Engineer: An aspartate sits on a strand of RQC P-site tRNA stabilizing factor, in a site that also offers lysines and hydrophobic side chains. The target sequence is: MRVDKFLNVVNITKRRAISEDMCKSGVVGINGVIVKASKEVKVDDIITLHFTEYTQKYKVLALPSTKSIPKNAQNEYVVKL

The starting antibody Fv is: VH: EVKLLESGPGLVAPSESLSITCTISGFSLKDAHISWIRQPPGKGLEWLGVIHIGGSKSFNSLFKSRLSITRDNSKSQVFLEMDSLQTDDTAMYYCAKGFGSAFLLYWGQGTSVTVSS VL: EIVMTQSPKFMSTSIGDRVNITCKATQNVDKLVTWYQQKPGQSPQALIFLASKRYTGVPARFTGSGSGTDFTLTINNVKSEDLADYFCLQGFSSPRTFGSGTKLEIK

Computed backbone of the complex, before any changes:
């Protein structure tokens, strides 16, 4: 699953267009490497979002097989570090 | 209530295969990761592998050539198979659930497997 | 694979004492450490996850700390029911690896 889609499906971003813009702006990393929107996410990856004043990390626990997940299911797919 | 229960053969002859069933309740297996862990008598814990939500698997490389993990979501069962058992495979075998395979929060009671002629 | 070095291997303590058990990882595992208690004849039970978060129903006298490579489980006001083996687990990378364990005796 592409990282831009992953961020949206697991409810880290509200719209996929936001995820795509973040990747294009160079603020999305996987395992310490800045990535393009097309980069595939794997289980156990560390996704890093570089905001202006802080960085947020997520551990990937699972890849969703659906177009969306309920908000209360987020912890089955990612955990904030 | 989340529960896991292992069921195995108890006694296995050397060079034969092991098959253990983990039966789960209180959650949907299709939405869970299930890990397998063993504990030799008087020793520490060894992580064997996991079946992920989507059915993909990861194995400890020390055991990868001998292990198979499968599931039947309709029966709420996960299966561990191990080939070519030797006496040092004698252990308590557990299945466990958590958030991914990173956290093992719910454990079964375990099933004892003895490898002896 | 990431090795989790646990110490001490054995500890004898008295009721009411404070006990520290440590795990050191060979690599940065962030906060992805879980602590388990295993009472004699029982399966492991989760105490602490994400290095410092108590699992549901775990008494407040169990606390966890650390990040990166150095982690500590602290048992405050030890009680007789704390007689057990204690293990850490790293959940950072595959394969998952456990510490070798600490046997806690009460005397």
């Amino acid at each position: 699953m592409r990282v831009d889609k992953f961020l949206n499906v697991v409810n880290i971003t509200k719209r996929r267009a936001i995820s795509e813009d973040m990747c294009k702006s160079g603020v999305v990393g996987i395992n310490g490497v800045i990535v393009k929107a097309s980069k595939e996410v794997k289980v156990d990856d560390i996704i890093t979002l570089h905001f202006t004043e802080y960085t947020q990390k997520y551990k990937v626990l699972a890849l969703p097989s659906t177009k969306s997940i309920p908000k209360n299911a987020q912890n089955e797919y990612v955990v904030k570090l | 209530e989340v529960k896991l229960l292992e069921s195995g053969p108890g006694l296995v002859a050397p060079s034969e295969s092991l098959s253990i069933t983990c039966t789960i309740s209180g959650f949907s297996l299709k939405d869970a990761h299930i890990s397998w862990i063993r504990q030799p008598p008087g020793k520490g814990l060894e992580w064997l592998g996991v079946i992920h939500i989507g059915g993909s698997k990861s194995f400890n490389s020390l055991f990868k050539s001998r292990l198979s993990i499968t599931r039947d979501n309709s029966k709420s069962q996960v299966f561990l198979e191990m080939d070519s058992l030797q006496t040092d495979d004698t252990a308590m075998y557990y299945c466990a659930k958590g958030f991914g395979s990173a956290f093992l929060l719910y454990w079964g009671q375990g099933t004892s497997v003895t490898v002896s002629s | 694979e990431i090795v989790m070095t646990q110490s001490p291997k054995f500890m004898s303590t008295s009721i009411g004492d404070r006990v520290n058990i440590t795990c050191k990882a060979t690599q940065n595992v962030d906060k992805l450490v879980t602590w388990y208690q295993q009472k004699p004849g029982q399966s492991p039970q989760a105490l602490i996850f994400l290095a410092s978060k108590r699992y549901t129903g775990v008494p407040a006298r169990f606390t966890g700390s650390g990040s990166g490579t150095d982690f500590t489980l602290t048992i405050n006001n030890v009680k007789s029911e704390d007689l057990a083996d204690y293990f850490c687990l790293q959940g950072f990378s595959s394969p998952r690896t456990f510490g070798s364990g600490t046997k806690l005796e009460i005397k």

Analyst: That is Asp44. Target residues carry no prefix, while H: and L: mark the binder's heavy and light chains, each numbered sequentially. Every structure and outcome here is predicted, and none rests on measured binding.

Engineer: What comes of methionine in place of H:Gly100, which grazes Leu61, with serine in place of L:Leu32, which rests against Lys59 and Leu81?

Analyst: That is a far poorer predicted binder, with no reliable pose. Crowding in the heavy CDR3 loop or lost hydrophobic packing could be responsible.

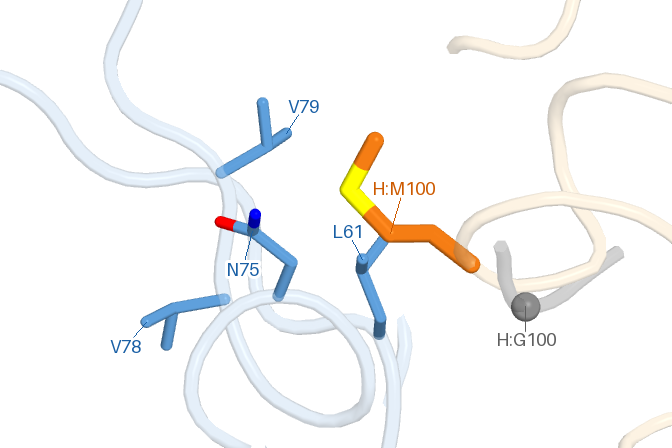
Methionine (orange) in place of H:Gly100 (gray), overlaid on the earlier pose, with target Leu61, Asn75, Val78 and Val79 in blue. Each close-up shows one of several predicted models, with close polar atoms joined by dashes; the description keeps to bonds found in a majority of the models.

Engineer: And arginine in place of H:His52, which brushes Val43, with threonine in place of L:Ser93, which brushes Asp44?

Analyst: This is a better predicted binder and becomes the current lead. H:Arg52 packs against Val43 and Ala62, while L:Thr93 still only brushes Asp44. H:His33 trades Ala62 packing for a hydrogen bond to the Glu76 backbone, and L:Leu50 leaves Val79. Arginine's reach may help, though this round cannot separate the substitutions.

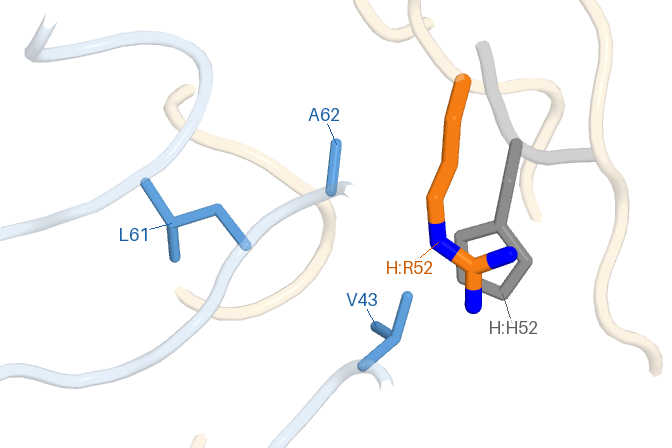
Arginine in place of H:His52, with Val43, Leu61 and Ala62.

Engineer: H:Phe99 lies against Asn75. What about leucine in its place?

Analyst: Leucine gives a better predicted binder and is kept. It only skims Leu61, Asn75 and Glu76, so the contacts do not explain the gain.

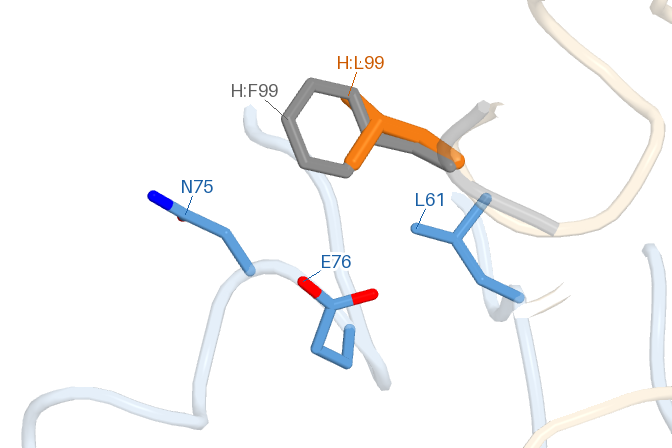
Leucine in place of H:Phe99, with Leu61, Asn75 and Glu76.

Engineer: What about leucine in place of H:Phe103, which contacts Val79, and lysine in place of L:Arg96, which forms a salt bridge with Asp44?

Analyst: The result is a much poorer predicted binder. Lysine keeps the bridge, but H:Leu103 has no stable contact. Losing the aromatic packing may be the cost, although lysine could contribute.

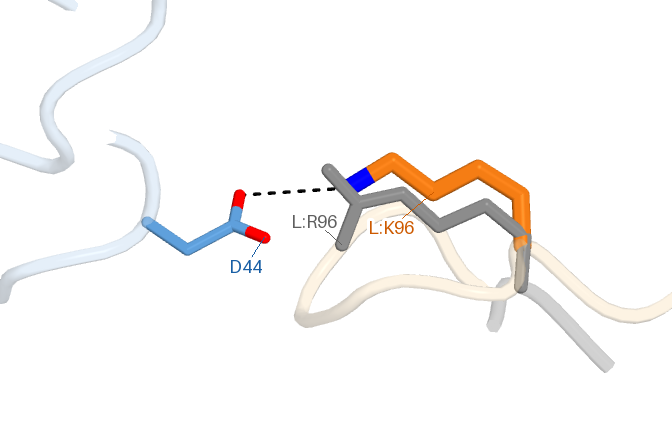
Lysine in place of L:Arg96, with Asp44.

Engineer: Take lysine in place of H:Ala102, which grazes Leu61, and glutamate in place of L:Asp30, the salt-bridge partner of Lys57.

Analyst: Predicted binding is far poorer. Glutamate preserves the bridge and reaches Leu81, while H:Lys102 brushes Asn75. These contacts leave the drop unexplained.

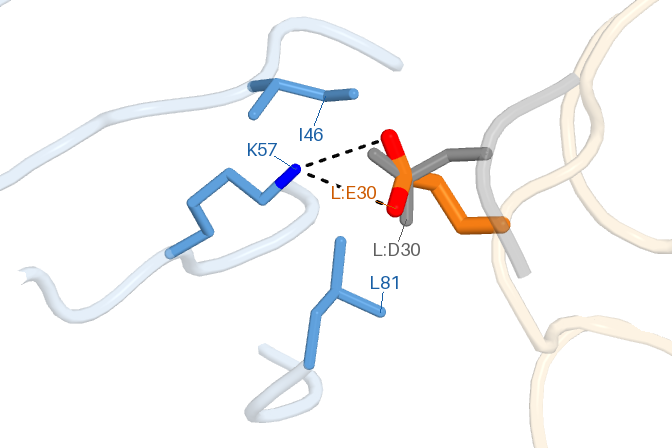
Glutamate in place of L:Asp30, with Ile46, Lys57 and Leu81.

Engineer: How about tyrosine in place of H:Leu99, which skims Leu61, Asn75 and Glu76, plus threonine in place of H:Phe103, which sits on Val79?

Analyst: They make a far poorer predicted binder. Tyrosine hydrogen-bonds to Asn75, but threonine makes no lasting contact. Both rounds that remove H:Phe103 fare badly, suggesting its ring matters, though neither isolates it.

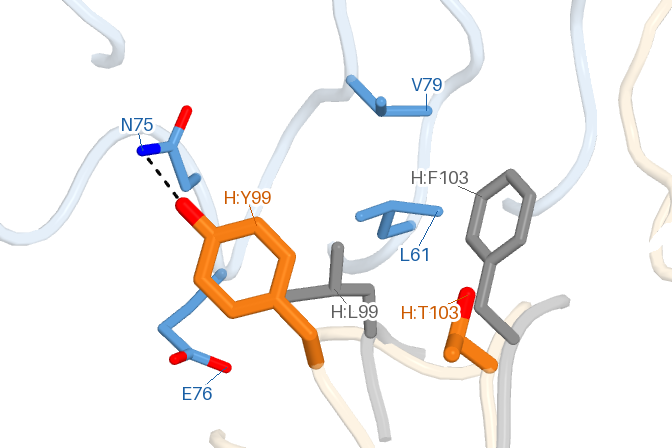
Tyrosine in place of H:Leu99 and threonine in place of H:Phe103, with Leu61, Asn75, Glu76 and Val79.

Engineer: And threonine in place of H:Ala32 with aspartate in place of H:Ser101? Neither original has a steady hold on the target.

Analyst: The pair yields a better predicted binder, now the current lead. H:Thr32 grazes Glu76, and H:Asp101 lies near Asp44. Like charges ordinarily repel, so the contacts offer no clear reason.

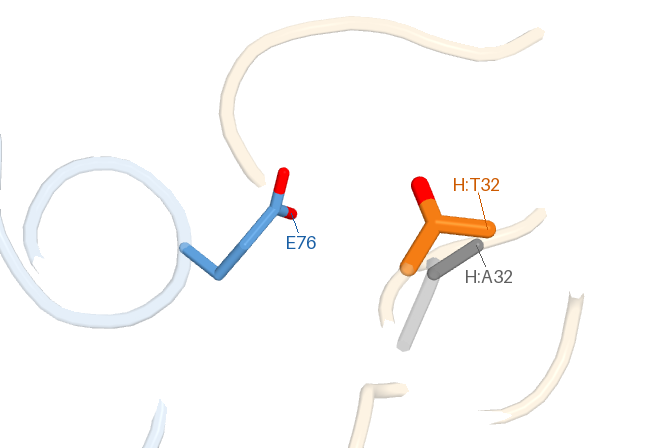
Threonine in place of H:Ala32, with Glu76.

Engineer: What does restoring serine in place of L:Thr93, which brushes Asp44, do?

Analyst: Predicted binding is about the same, and threonine stays. Serine makes the same light contact, which suggests that H:Arg52 drives the gain in their shared round.

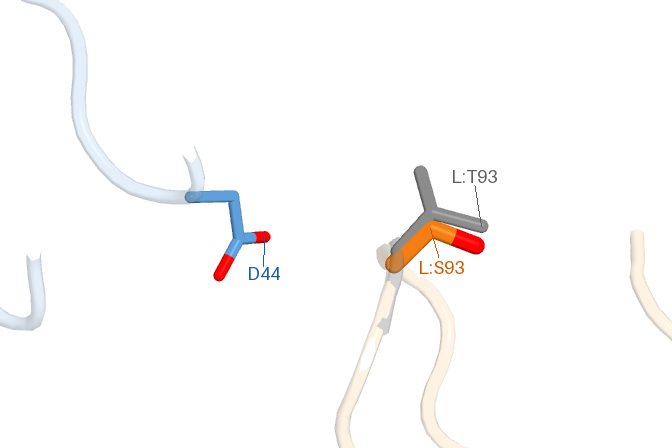
Serine in place of L:Thr93, with Asp44.

Engineer: Consider tryptophan in place of L:Asp30, paired with Lys57, and tyrosine in place of L:Ser94, which grazes Asp44.

Analyst: That variant is a far poorer predicted binder. The rings meet Leu81 and Asp44 respectively, but the Lys57 bridge goes, and H:His33 and H:Ile53 lose contacts with Glu76. Added packing apparently cannot compensate.

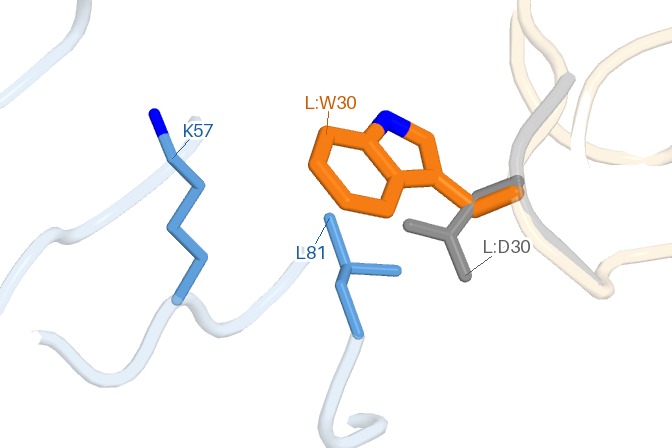
Tryptophan in place of L:Asp30, with Lys57 and Leu81, the old binder overlaid on the new pose.

Engineer: L:Leu32 rests against Lys59 and Leu81. What about phenylalanine in its place?

Analyst: It is a poorer predicted binder. The ring keeps both contacts and adds Ile46, so the cause is unclear; leucine may simply fit more comfortably.

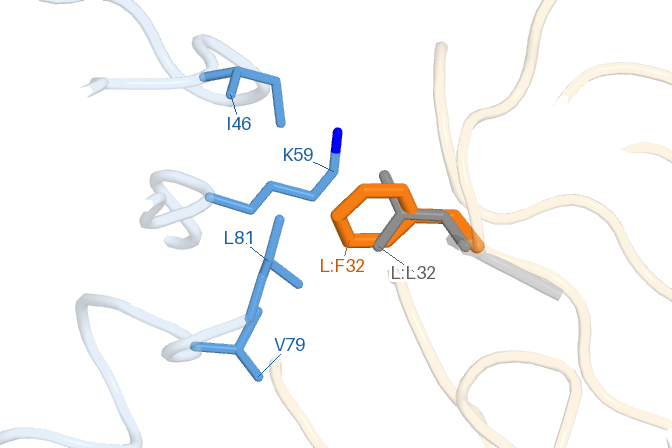
Phenylalanine in place of L:Leu32, with Ile46, Lys59, Val79 and Leu81.

Engineer: And valine in place of both H:Leu99, which now lies against Val79, and L:Thr93, at the edge of Asp44?

Analyst: A poorer predicted binder results. H:Val99 retains Val79 and L:Val93 skims Asp44 and Lys59, but H:His33 stops packing against Glu76. Branching near the backbone might shift either loop.

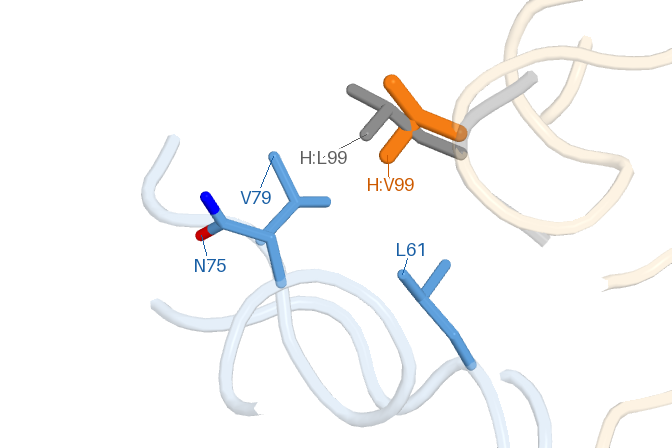
Valine in place of H:Leu99, with Leu61, Asn75 and Val79.

Engineer: In the current lead, H:His33 packs against Glu76 and hydrogen-bonds to its backbone and side chain. What about lysine in its place?

Analyst: This substitution alone makes a far poorer predicted binder. Lysine lies against Ala62 instead, H:Arg52 loses Val43, and H:Ile53 loses Glu76 and Tyr77. Histidine's ring probably supplies a hydrogen-bond geometry that a flexible positive charge cannot.

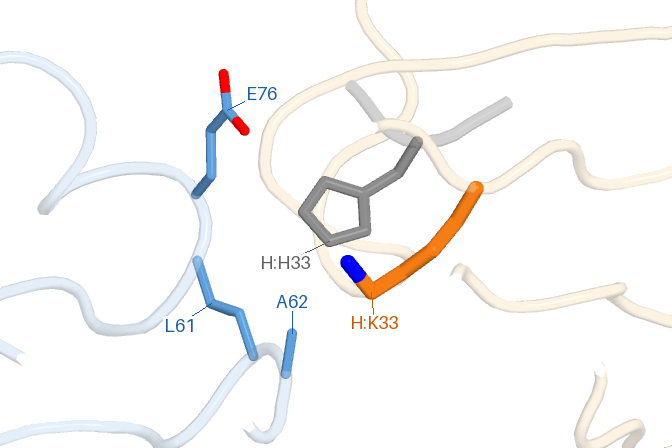
Lysine in place of H:His33, with Leu61, Ala62 and Glu76.

Engineer: How does serine fare in place of L:Asp30, the partner of Lys57?

Analyst: The design is a poorer predicted binder. Serine merely brushes Ile46 and Leu81, and H:His33 loses part of its hold on Glu76. The salt bridge may help steady the whole pose.

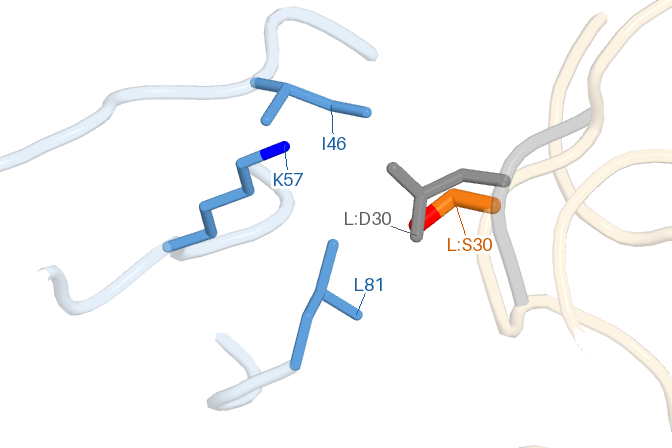
Serine in place of L:Asp30, with Ile46, Lys57 and Leu81.

Engineer: What of proline in place of H:Gly100, which grazes Leu61, and serine in place of L:Gly91, which grazes Asp44 and Lys59?

Analyst: Together they give a much poorer predicted binder. Proline presses against Asn75, and serine skims Lys59. Either loop may need glycine's small size or backbone freedom.

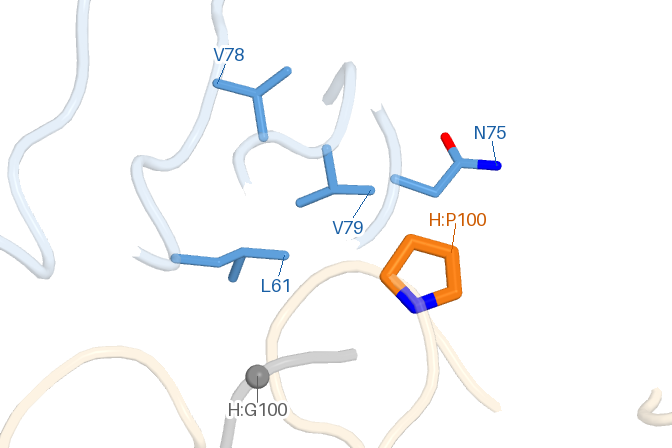
Proline in place of H:Gly100, with Leu61, Asn75, Val78 and Val79, the old binder overlaid on the new pose.

Engineer: And leucine in place of H:Ile53, which lies against Glu76 and Tyr77, with serine in place of H:Gly100, beside Leu61?

Analyst: Predicted binding is far poorer. Serine packs against Leu61, but leucine only brushes Ala62, and H:His33 lets go of Glu76. Every replacement of H:Gly100 accompanies a large drop, hinting that glycine matters, but each comes with another substitution.

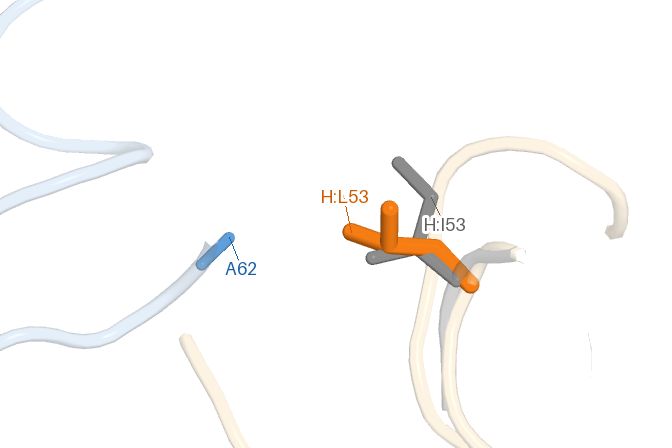
Leucine in place of H:Ile53, with Ala62, the old binder overlaid on the new pose.

Engineer: What about valine in place of L:Asp30, bridged to Lys57, and alanine in place of L:Ser94, which grazes Asp44?

Analyst: This is a far poorer predicted binder. Valine meets Leu81 but cannot pair with Lys57, alanine still grazes Asp44, and H:His33 moves from Glu76 to the Leu61 backbone. The lost polar contacts plausibly outweigh the new packing.

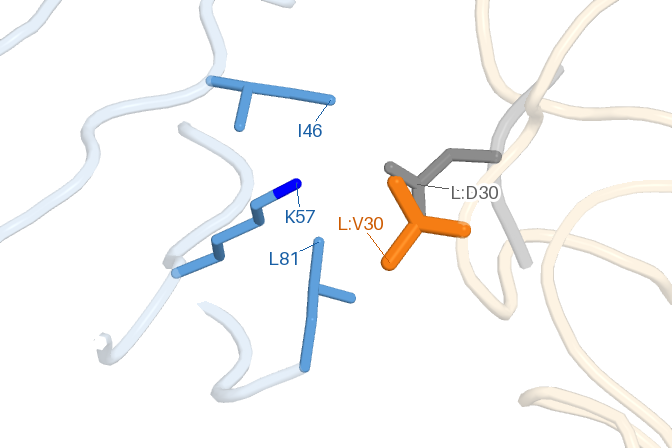
Valine in place of L:Asp30, with Ile46, Lys57 and Leu81.

Engineer: Take tyrosine in place of L:Thr93, which brushes Asp44, and lysine in place of L:Arg96, which bridges to it.

Analyst: The outcome is a much poorer predicted binder. Neither new residue holds a contact, and H:His33 and H:Ile53 lose contacts with Glu76. Since lysine keeps the bridge in an earlier round, the bulky tyrosine may help dislodge it here.

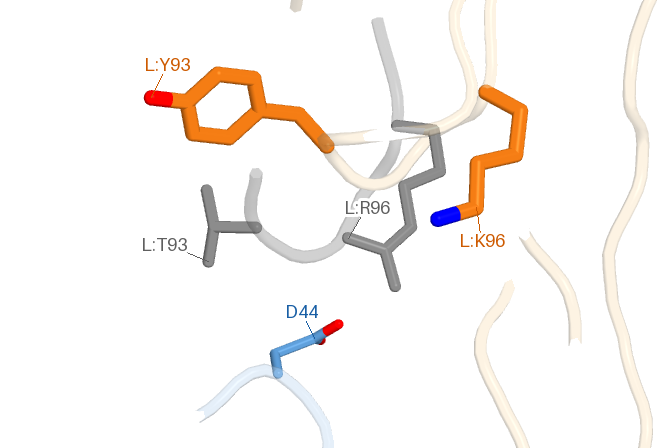
Lysine in place of L:Arg96 and tyrosine in place of L:Thr93, with Asp44.

Engineer: Which design is best overall?

Analyst: The current lead, carrying H:Thr32, H:Arg52, H:Leu99, H:Asp101 and L:Thr93, is a far better predicted binder than the start, with a confidently modelled interface. Its sequence is: VH: EVKLLESGPGLVAPSESLSITCTISGFSLKDTHISWIRQPPGKGLEWLGVIRIGGSKSFNSLFKSRLSITRDNSKSQVFLEMDSLQTDDTAMYYCAKGLGDAFLLYWGQGTSVTVSS VL: EIVMTQSPKFMSTSIGDRVNITCKATQNVDKLVTWYQQKPGQSPQALIFLASKRYTGVPARFTGSGSGTDFTLTINNVKSEDLADYFCLQGFTSPRTFGSGTKLEIK

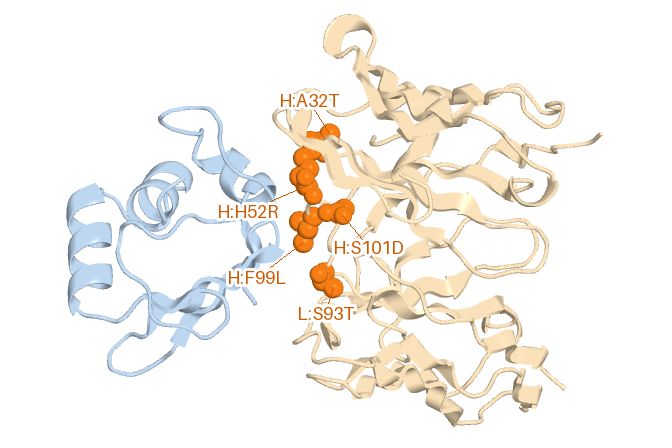
The final complex, target pale blue and binder pale orange, with side chains that differ from the start as orange spheres.

Engineer: What does this target want from a binder?

Analyst: On the heavy chain, the predictions favor H:His33 hydrogen-bonding to Glu76, hydrophobic H:Ile53 against Glu76 and Tyr77, and the long H:Arg52 reaching Val43. They prefer leucine to phenylalanine at H:99, beside Val79. H:Thr32 and H:Asp101 are supported only as a pair, and the case for keeping flexible H:Gly100 and aromatic H:Phe103 also rests on paired substitutions.

On the light chain, they favor opposite charges, L:Asp30 facing Lys57 and L:Arg96 facing Asp44. Hydrophobic packing comes from L:Leu32 against Lys59 and Leu81, and from L:Phe92, never varied, which covers Ile46 while its backbone hydrogen-bonds to Lys59. Serine or threonine suits L:93. The predictions argue against removing the charge at L:30, putting phenylalanine at L:32 or lysine at H:33, and gaining packing at the expense of the Glu76 hydrogen bonds.